# Designing a minibinder against an HscB homolog

The target is a co-chaperone protein HscB homolog from Betaproteobacteria, possibly a single domain of it.

Target sequence: MVYGVSCSRTGLRHAQHRNVNHFEIFNLSPEFAIDNAQLIQRFRQLQLDHHPDRFVTADDAARRAAIEQSTAINEAHQTLQDPVRRAMYLLWLKGINAMDEKNTSMPHAFLVEQIDWREAIADAKLKEDTDRLEEMGTELASVLQSLGDTFSAAHDGGHLTVATTLARKMRFTQKLIEEVDLAFDELQQ

Starting binder: MDDLTEEEMIQLLIEYLRGLFPGDDDDDDDDFLSAFVRRILSNPETFRHIMRRIFRRRRRRRR

Backbone model:
Amino acid sequence: MVYGVSCSRTGLRHAQHRNVNHFEIFNLSPEFAIDNAQLIQRFRQLQLDHHPDRFVTADDAARRAAIEQSTAINEAHQTLQDPVRRAMYLLWLKGINAMDEKNTSMPHAFLVEQIDWREAIADAKLKEDTDRLEEMGTELASVLQSLGDTFSAAHDGGHLTVATTLARKMRFTQKLIEEVDLAFDELQQ
Amino acid sequence: MDDLTEEEMIQLLIEYLRGLFPGDDDDDDDDFLSAFVRRILSNPETFRHIMRRIFRRRRRRRR
């Protein structure tokens, strides 16, 4: 009688996958367009399931695994909840570093726009024009959203060179938003 | 402008851009400025455009 293998399914521990990625932690497809409400809901549930208090009576190996899992859940959430980090991560899964020092190409018009934005931020800050900073922040948030939508289409379509340029633009645009927010916060002191 | 070496022009570019970026809170801001400068230097049209902007500003200051 040699049919002893039929029970492996019922006793199978899920094999630890060495390359479990951030999307897999949340049972999401590796796509830019994600349901943010679903992401936060799954994040909160996973944090509850792996909270150290649930493992007080477990052996030391189980407690260490729970802590490692909680750390991985937090890191994955931090990456996926931010559209720029999510875009960079999707490219990284394809072996691409969008900010690679060897690839310095950017369109002339985009680089000039970046300078124009930074000069406008400096001018608004000098004039203490918080209304202008708020307007700039709102406009830049819309620009970032539009770049993200375009990135999503390019990545889904397998146009990775285009997606890489878009992720780079997203990173630069997010930095502008951070600078606007910093200038606004400094003026509110 | 004929008086300035390429190195001197790059130094002016870096000084100008550093004034446009927020104060240095950590090394991440310096890395971002460096990434931005490299992309400008890789694009001669952009480099010339920005240098003309810098020289215009210097003339206004010196009147």
């Amino acid at each position: 009688m040699v049919y002893g293998v039929s029970c492996s399914r019922t006793g199978l521990r899920h094999a630890q996958h060495r390359n479990v990625n951030h999307f897999e932690i949340f049972n999401l497809s590796p796509e830019f367009a994600i349901d943010n409400a679903q992401l936060i809901q799954r994040f909160r549930q996973l944090q509850l399931d792996h909270h150290p208090d649930r493992f007080v009576t477990a052996d030391d190996a189980a407690r260490r695994a729970a802590i490692e899992q909680s750390t991985a859940i937090n890191e994955a959430h931090q990456t996926l909840q931010d559209p720029v980090r999510r875009a960079m991560y999707l490219l990284w899964l394809k072996g691409i570093n969008a900010m690679d020092e060897k690839n310095t190409s950017m369109p002339h018009a985009f680089l000039v726009e970046q300078i124009d934005w930074r000069e406008a931020i400096a001018d608004a800050k000098l004039k203490e024009d918080t209304d202008r900073l708020e307007e700039m922040g709102t406009e830049l948030a819309s620009v970032l959203q539009s770049l993200g939508d375009t990135f999503s289409a390019a990545h889904d379509g397998g146009h990775l060179t285009v997606a890489t340029t878009l992720a780079r633009k997203m990173r630069f645009t997010q930095k502008l938003i951070e600078e606007v927010d910093l200038a606004f916060d400094e003026l509110q002191q | 402008m004929d008086d300035l070496t390429e190195e001197e022009m790059i130094q002016l570019l870096i000084e100008y851009l550093r004034g446009l970026f927020p104060g240095d809170d950590d090394d991440d801001d310096d890395d971002f400025l460096s990434a931005f400068v490299r992309r400008i230097l890789s694009n001669p049209e952009t480099f010339r455009h920005i240098m003309r902007r810098i020289f215009r500003r210097r003339r206004r200051r010196r009147r």

All structures and binding effects here are computed predictions, not laboratory measurements.

## Round 1: L20->Y/D29->N/F32->Q/F36->M

What happens when one mutation in binder helix 1 joins three in helix 2?

Prediction: The modelled interaction gets much weaker, and the parent sequence stays. In the parent, L20 rests against target R118 and E119, D29 pairs with target K175, and F32 and F36 flank target F172. The variant cannot be placed reliably. Losing aromatic packing and a salt bridge could explain this, but no mutation can be singled out.

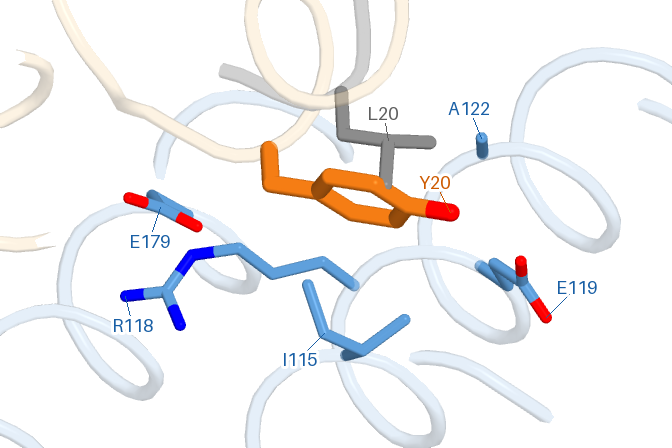
L20->Y, overlaid on the parent's pose near target R118 and E119, with the old side chain gray, the new one orange and target residues blue. Dashes in these pictures mark polar contacts in a single prediction; a bond that most other predictions lack is treated as absent in the text.

## Round 2: P22->K

How does lysine fare in the loop after binder helix 1?

Prediction: The mutation is predicted to be neutral and is not kept. P22 lies against target E179 and L182, whereas lysine only grazes L182 and forms no salt bridge with E179.

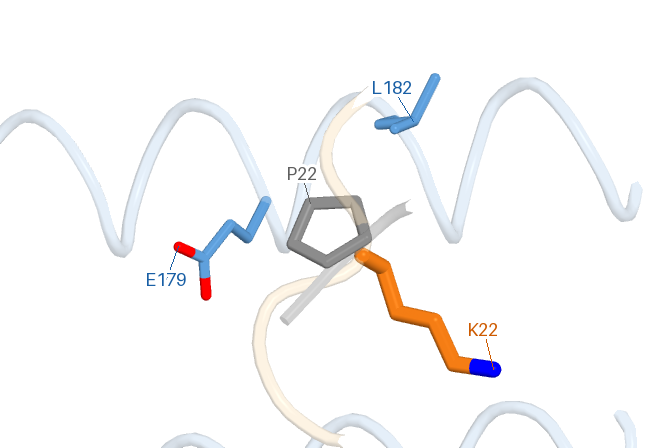
P22->K beside target E179 and L182.

## Round 3: E45->H

What if histidine replaces glutamate early in binder helix 3?

Prediction: Modelled binding is essentially unchanged, so E45 stays. Both side chains lean on target H108, suggesting that this contact needs no negative charge.

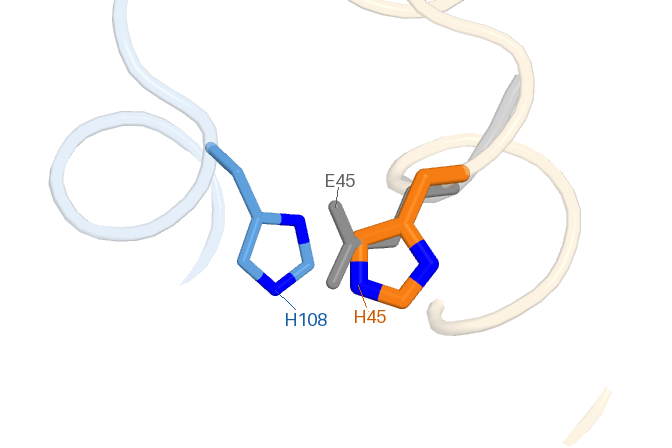
E45->H beside target H108.

## Round 4: F32->Y

What does an added hydroxyl do in binder helix 2?

Prediction: It is predicted to be deleterious, and F32 remains. Tyrosine still meets target F172 and K175, but trades contact with target R171 for packing and a hydrogen bond with R118. That bond apparently fails to repay the cost of accommodating a polar group.

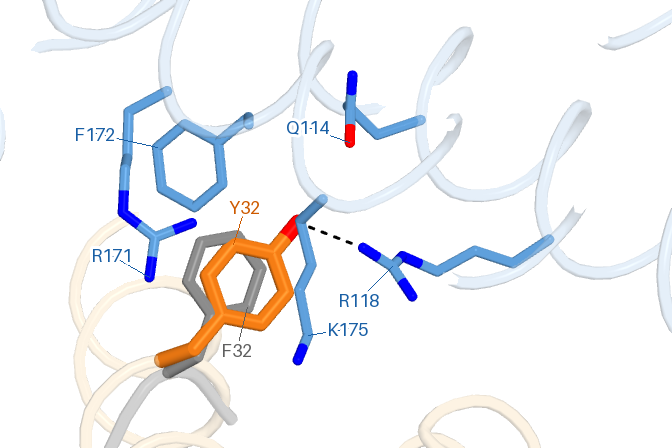
F32->Y among target R118, R171, F172 and K175.

## Round 5: P22->G

How does swapping a rigid loop residue for a flexible one affect the binder?

Prediction: The computed effect is neutral, leaving the parent sequence in place. Glycine gives up proline's contacts with target E179 and L182. Together with the lysine result, this suggests that they contribute little.

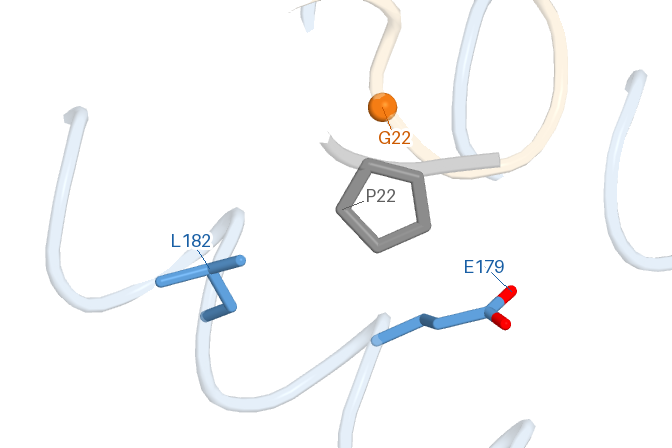
P22->G near target E179 and L182.

## Round 6: R39->L

What follows when leucine replaces arginine in binder helix 2?

Prediction: The modelled interaction gets stronger, and this variant becomes the parent sequence. R39 donates a hydrogen bond to the backbone of target N103, but also puts its positive charge near target R168. Leucine loses that bond, keeps the packing against target T104, M106 and F172, and adds L111. The benefit probably comes from removing a repulsive charge from a largely nonpolar patch.

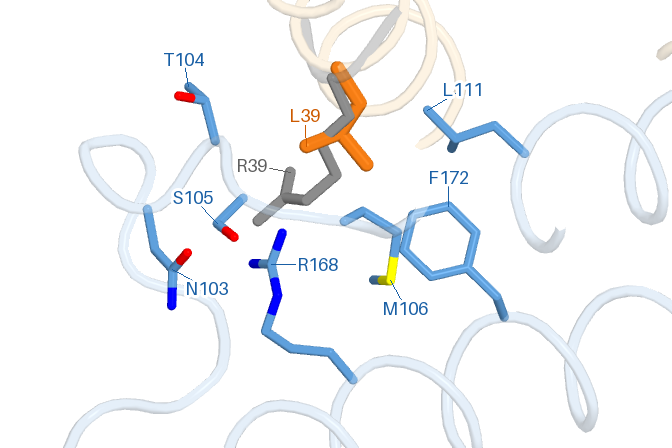
R39->L among target T104, M106, L111, R168 and F172.

## Round 7: Y16->F/F21->Y/N43->R/R57->M

How do mutations in binder helices 1 and 3 and both loops combine?

Prediction: Together they are predicted to be deleterious and are dropped. F16 lacks tyrosine's hydrogen bond to target E119, and M57 lacks arginine's salt bridge to it. Y21 keeps contact with target R118, while R43 settles against target H108. Depriving E119 of polar partners is a plausible cause, though untested on its own.

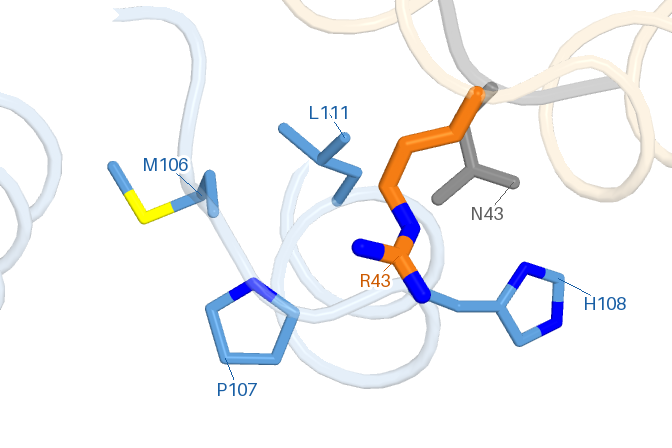
N43->R near target M106, P107, H108 and L111.

## Round 8: H49->Y

Does a larger ring in binder helix 3 make a difference?

Prediction: Predicted binding holds steady, and the parent sequence is retained. Tyrosine covers target H108 and V112, as histidine does.

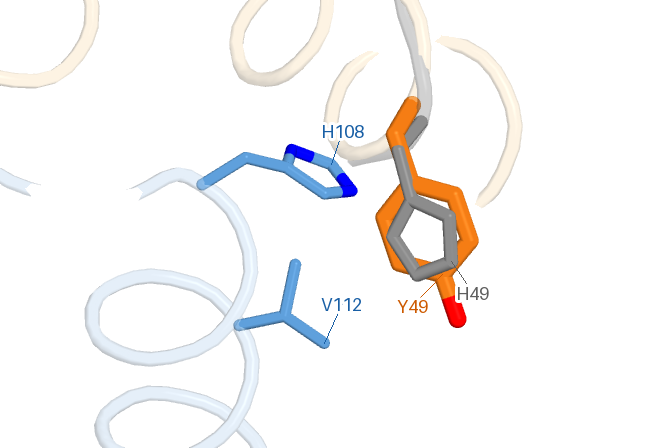
H49->Y beside target H108 and V112.

## Round 9: F21->M/A35->F/S42->N/H49->V

What comes of changing the binder's first loop, helix 2 and helix 3 at once?

Prediction: The combination is predicted to be beneficial and becomes the parent sequence. A35 makes no lasting contact, but F35 fits against target M99, E101, R168 and F172. N42 adds hydrogen bonds to target T104, including its backbone, where serine only packs. M21 reaches target E179 as well as R118, while V49 largely withdraws from target H108 and V112. New aromatic packing and hydrogen bonding could both help, but their shares are unknown.

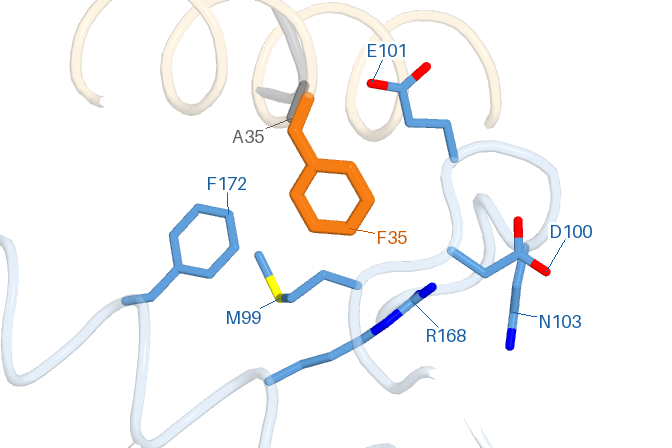
A35->F among target M99, E101, R168 and F172.

## Round 10: L39->A

What happens when this side chain in binder helix 2 shrinks?

Prediction: The mutation is neutral in the model, and L39 stays. Alanine loses target F172 but still touches T104, M106 and L111. With binder F35 present, being uncharged seems to matter more here than being large.

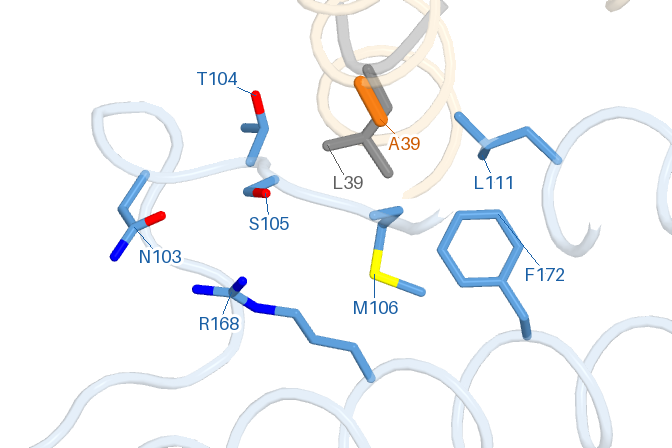
L39->A among target T104, M106, L111 and F172.

## Round 11: V49->L

How does a longer aliphatic side chain fare in binder helix 3?

Prediction: No real change in affinity is predicted, so V49 remains. Leucine rests on target V112, which valine only brushes, but this contact appears to add little.

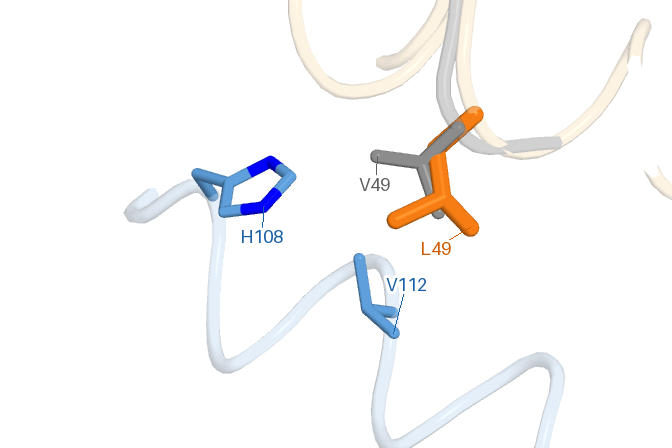
V49->L near target H108 and V112.

## Round 12: R53->H

What does exchanging arginine for histidine do in binder helix 3?

Prediction: The modelled interaction gets weaker, and R53 is retained. Arginine forms salt bridges with target D116 and E119. Histidine, shorter and mostly uncharged, offers just a hydrogen bond to E119. This acidic patch probably needs a long, positive partner.

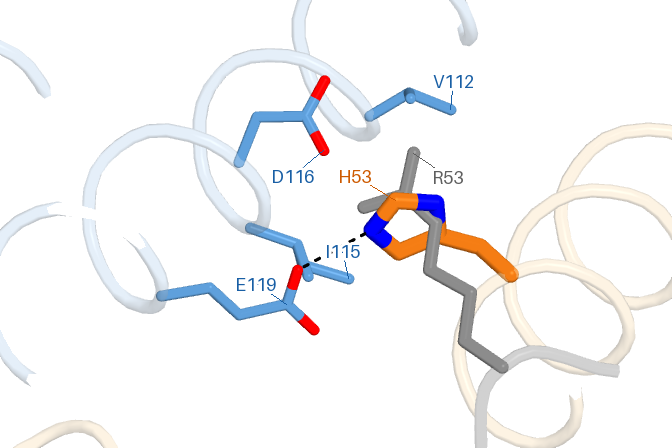
R53->H near target D116 and E119.

## Round 13: L39->A/N42->A/R48->P/V49->Y

What if two alanines in binder helix 2 accompany proline and tyrosine in helix 3?

Prediction: The set is predicted to be neutral and is not adopted. A39 again loses target F172, A42 gives up the hydrogen bonds to target T104, and Y49 gains packing on target H108 and V112. Position 48 stays clear of the target either way. Unless gains mask losses, N42's hydrogen bonds are dispensable.

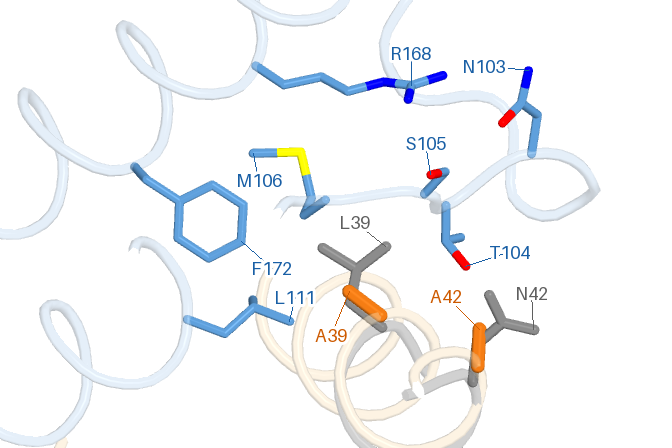
L39->A and N42->A near target T104, M106, L111 and F172.

## Round 14: Y16->L/F36->M/T46->L/R53->Y

How does the binder respond to mutations across all three helices?

Prediction: The computed effect is strongly deleterious, so the parent sequence stands. L16 and Y53 no longer engage the target, abandoning the bonds to its D116 and E119. M36 keeps target F172 but loses L111, Q114 and I115, and L46 lacks threonine's hydrogen bonding to target H108. The binder also shifts position, which makes individual effects harder to separate.

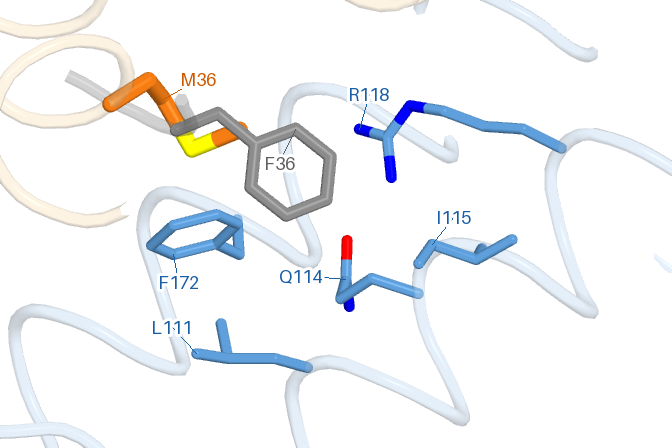
F36->M near target L111, Q114, I115 and F172.

## Round 15: M21->R/G23->S/I40->V/E45->D

What happens when two mutations in the binder's first loop join conservative swaps in helices 2 and 3?

Prediction: Modelled binding weakens, and the variant is set aside. R21 loses methionine's packing on target R118 and E179, perhaps because R118 repels it. S23 gains a hydrogen bond to target E186, while V40 and D45 behave much like their predecessors. Position 21 is a suspect, but is not tested alone.

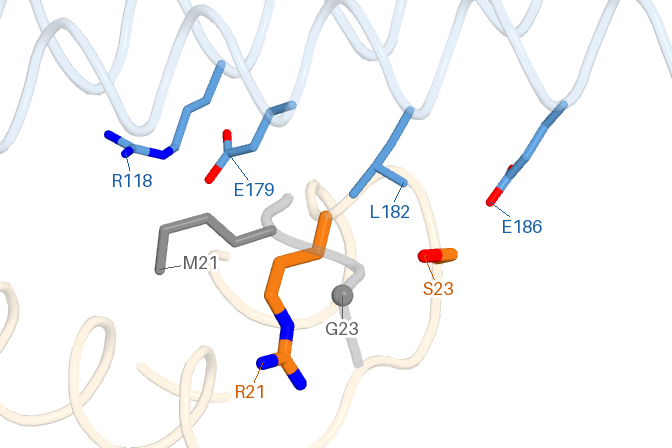
M21->R and G23->S near target R118, E179, L182 and E186.

## Round 16: Y16->V/E45->Q/R53->A/R57->N

What results from valine in binder helix 1 and three uncharged replacements in helix 3?

Prediction: The modelled interaction gets far weaker, and the parent sequence is kept. Q45 still touches target H108, but V16 loses the hydrogen bond to target E119, and neither A53 nor N57 can replace arginine's salt bridges. Leaving target D116 and E119 without these partners is the likeliest explanation, consistent with round 12.

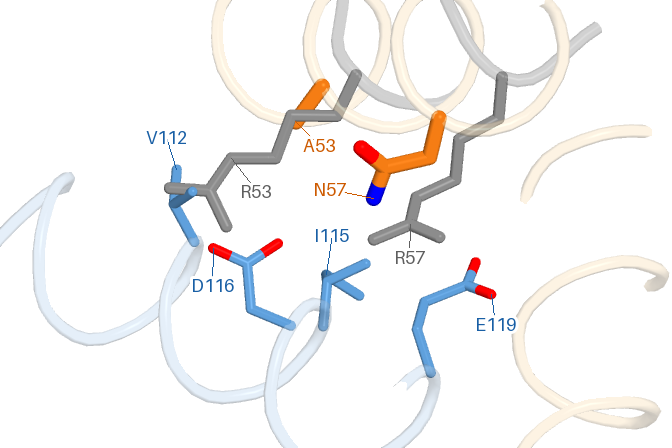
R53->A and R57->N near target D116 and E119, with the parent binder overlaid on the new pose.

## The resulting design

The best design comes from round 9 and carries F21->M/A35->F/R39->L/S42->N/H49->V. It is predicted to bind more strongly than the start, with a confidently modelled interface.

Final binder: MDDLTEEEMIQLLIEYLRGLMPGDDDDDDDDFLSFFVRLILNNPETFRVIMRRIFRRRRRRRR

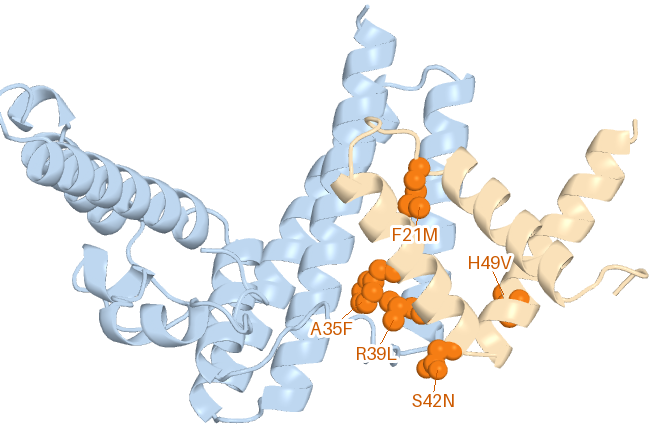
The final complex, with the target pale blue, the binder pale orange and side chains that differ from the start as orange spheres.

## What this target wants from a binder

The predictions favor nonpolar packing from binder helix 2 around target M106, L111 and F172. Phenylalanine is preferred to tyrosine at binder position 32, and position 39 does well with leucine or, alongside F35, alanine. F35 and F36 also suit this surface, although they are tested only in combinations.

Target D116 and E119 favor positive and hydrogen-bonding partners. Binder R53 has the clearest support, with Y16 and R57 implicated by combined mutations. Grouped results also favor keeping binder L20 and M21 against target R118, D29 paired with target K175, and T46 hydrogen bonded to target H108. Binder positions 22, 45 and 49 tolerate the single mutations tried.

The predictions argue against a positive charge at binder position 39 near target R168, possibly one at position 21 near target R118, and above all against removing several partners of the acidic patch or both F32 and F36 at once.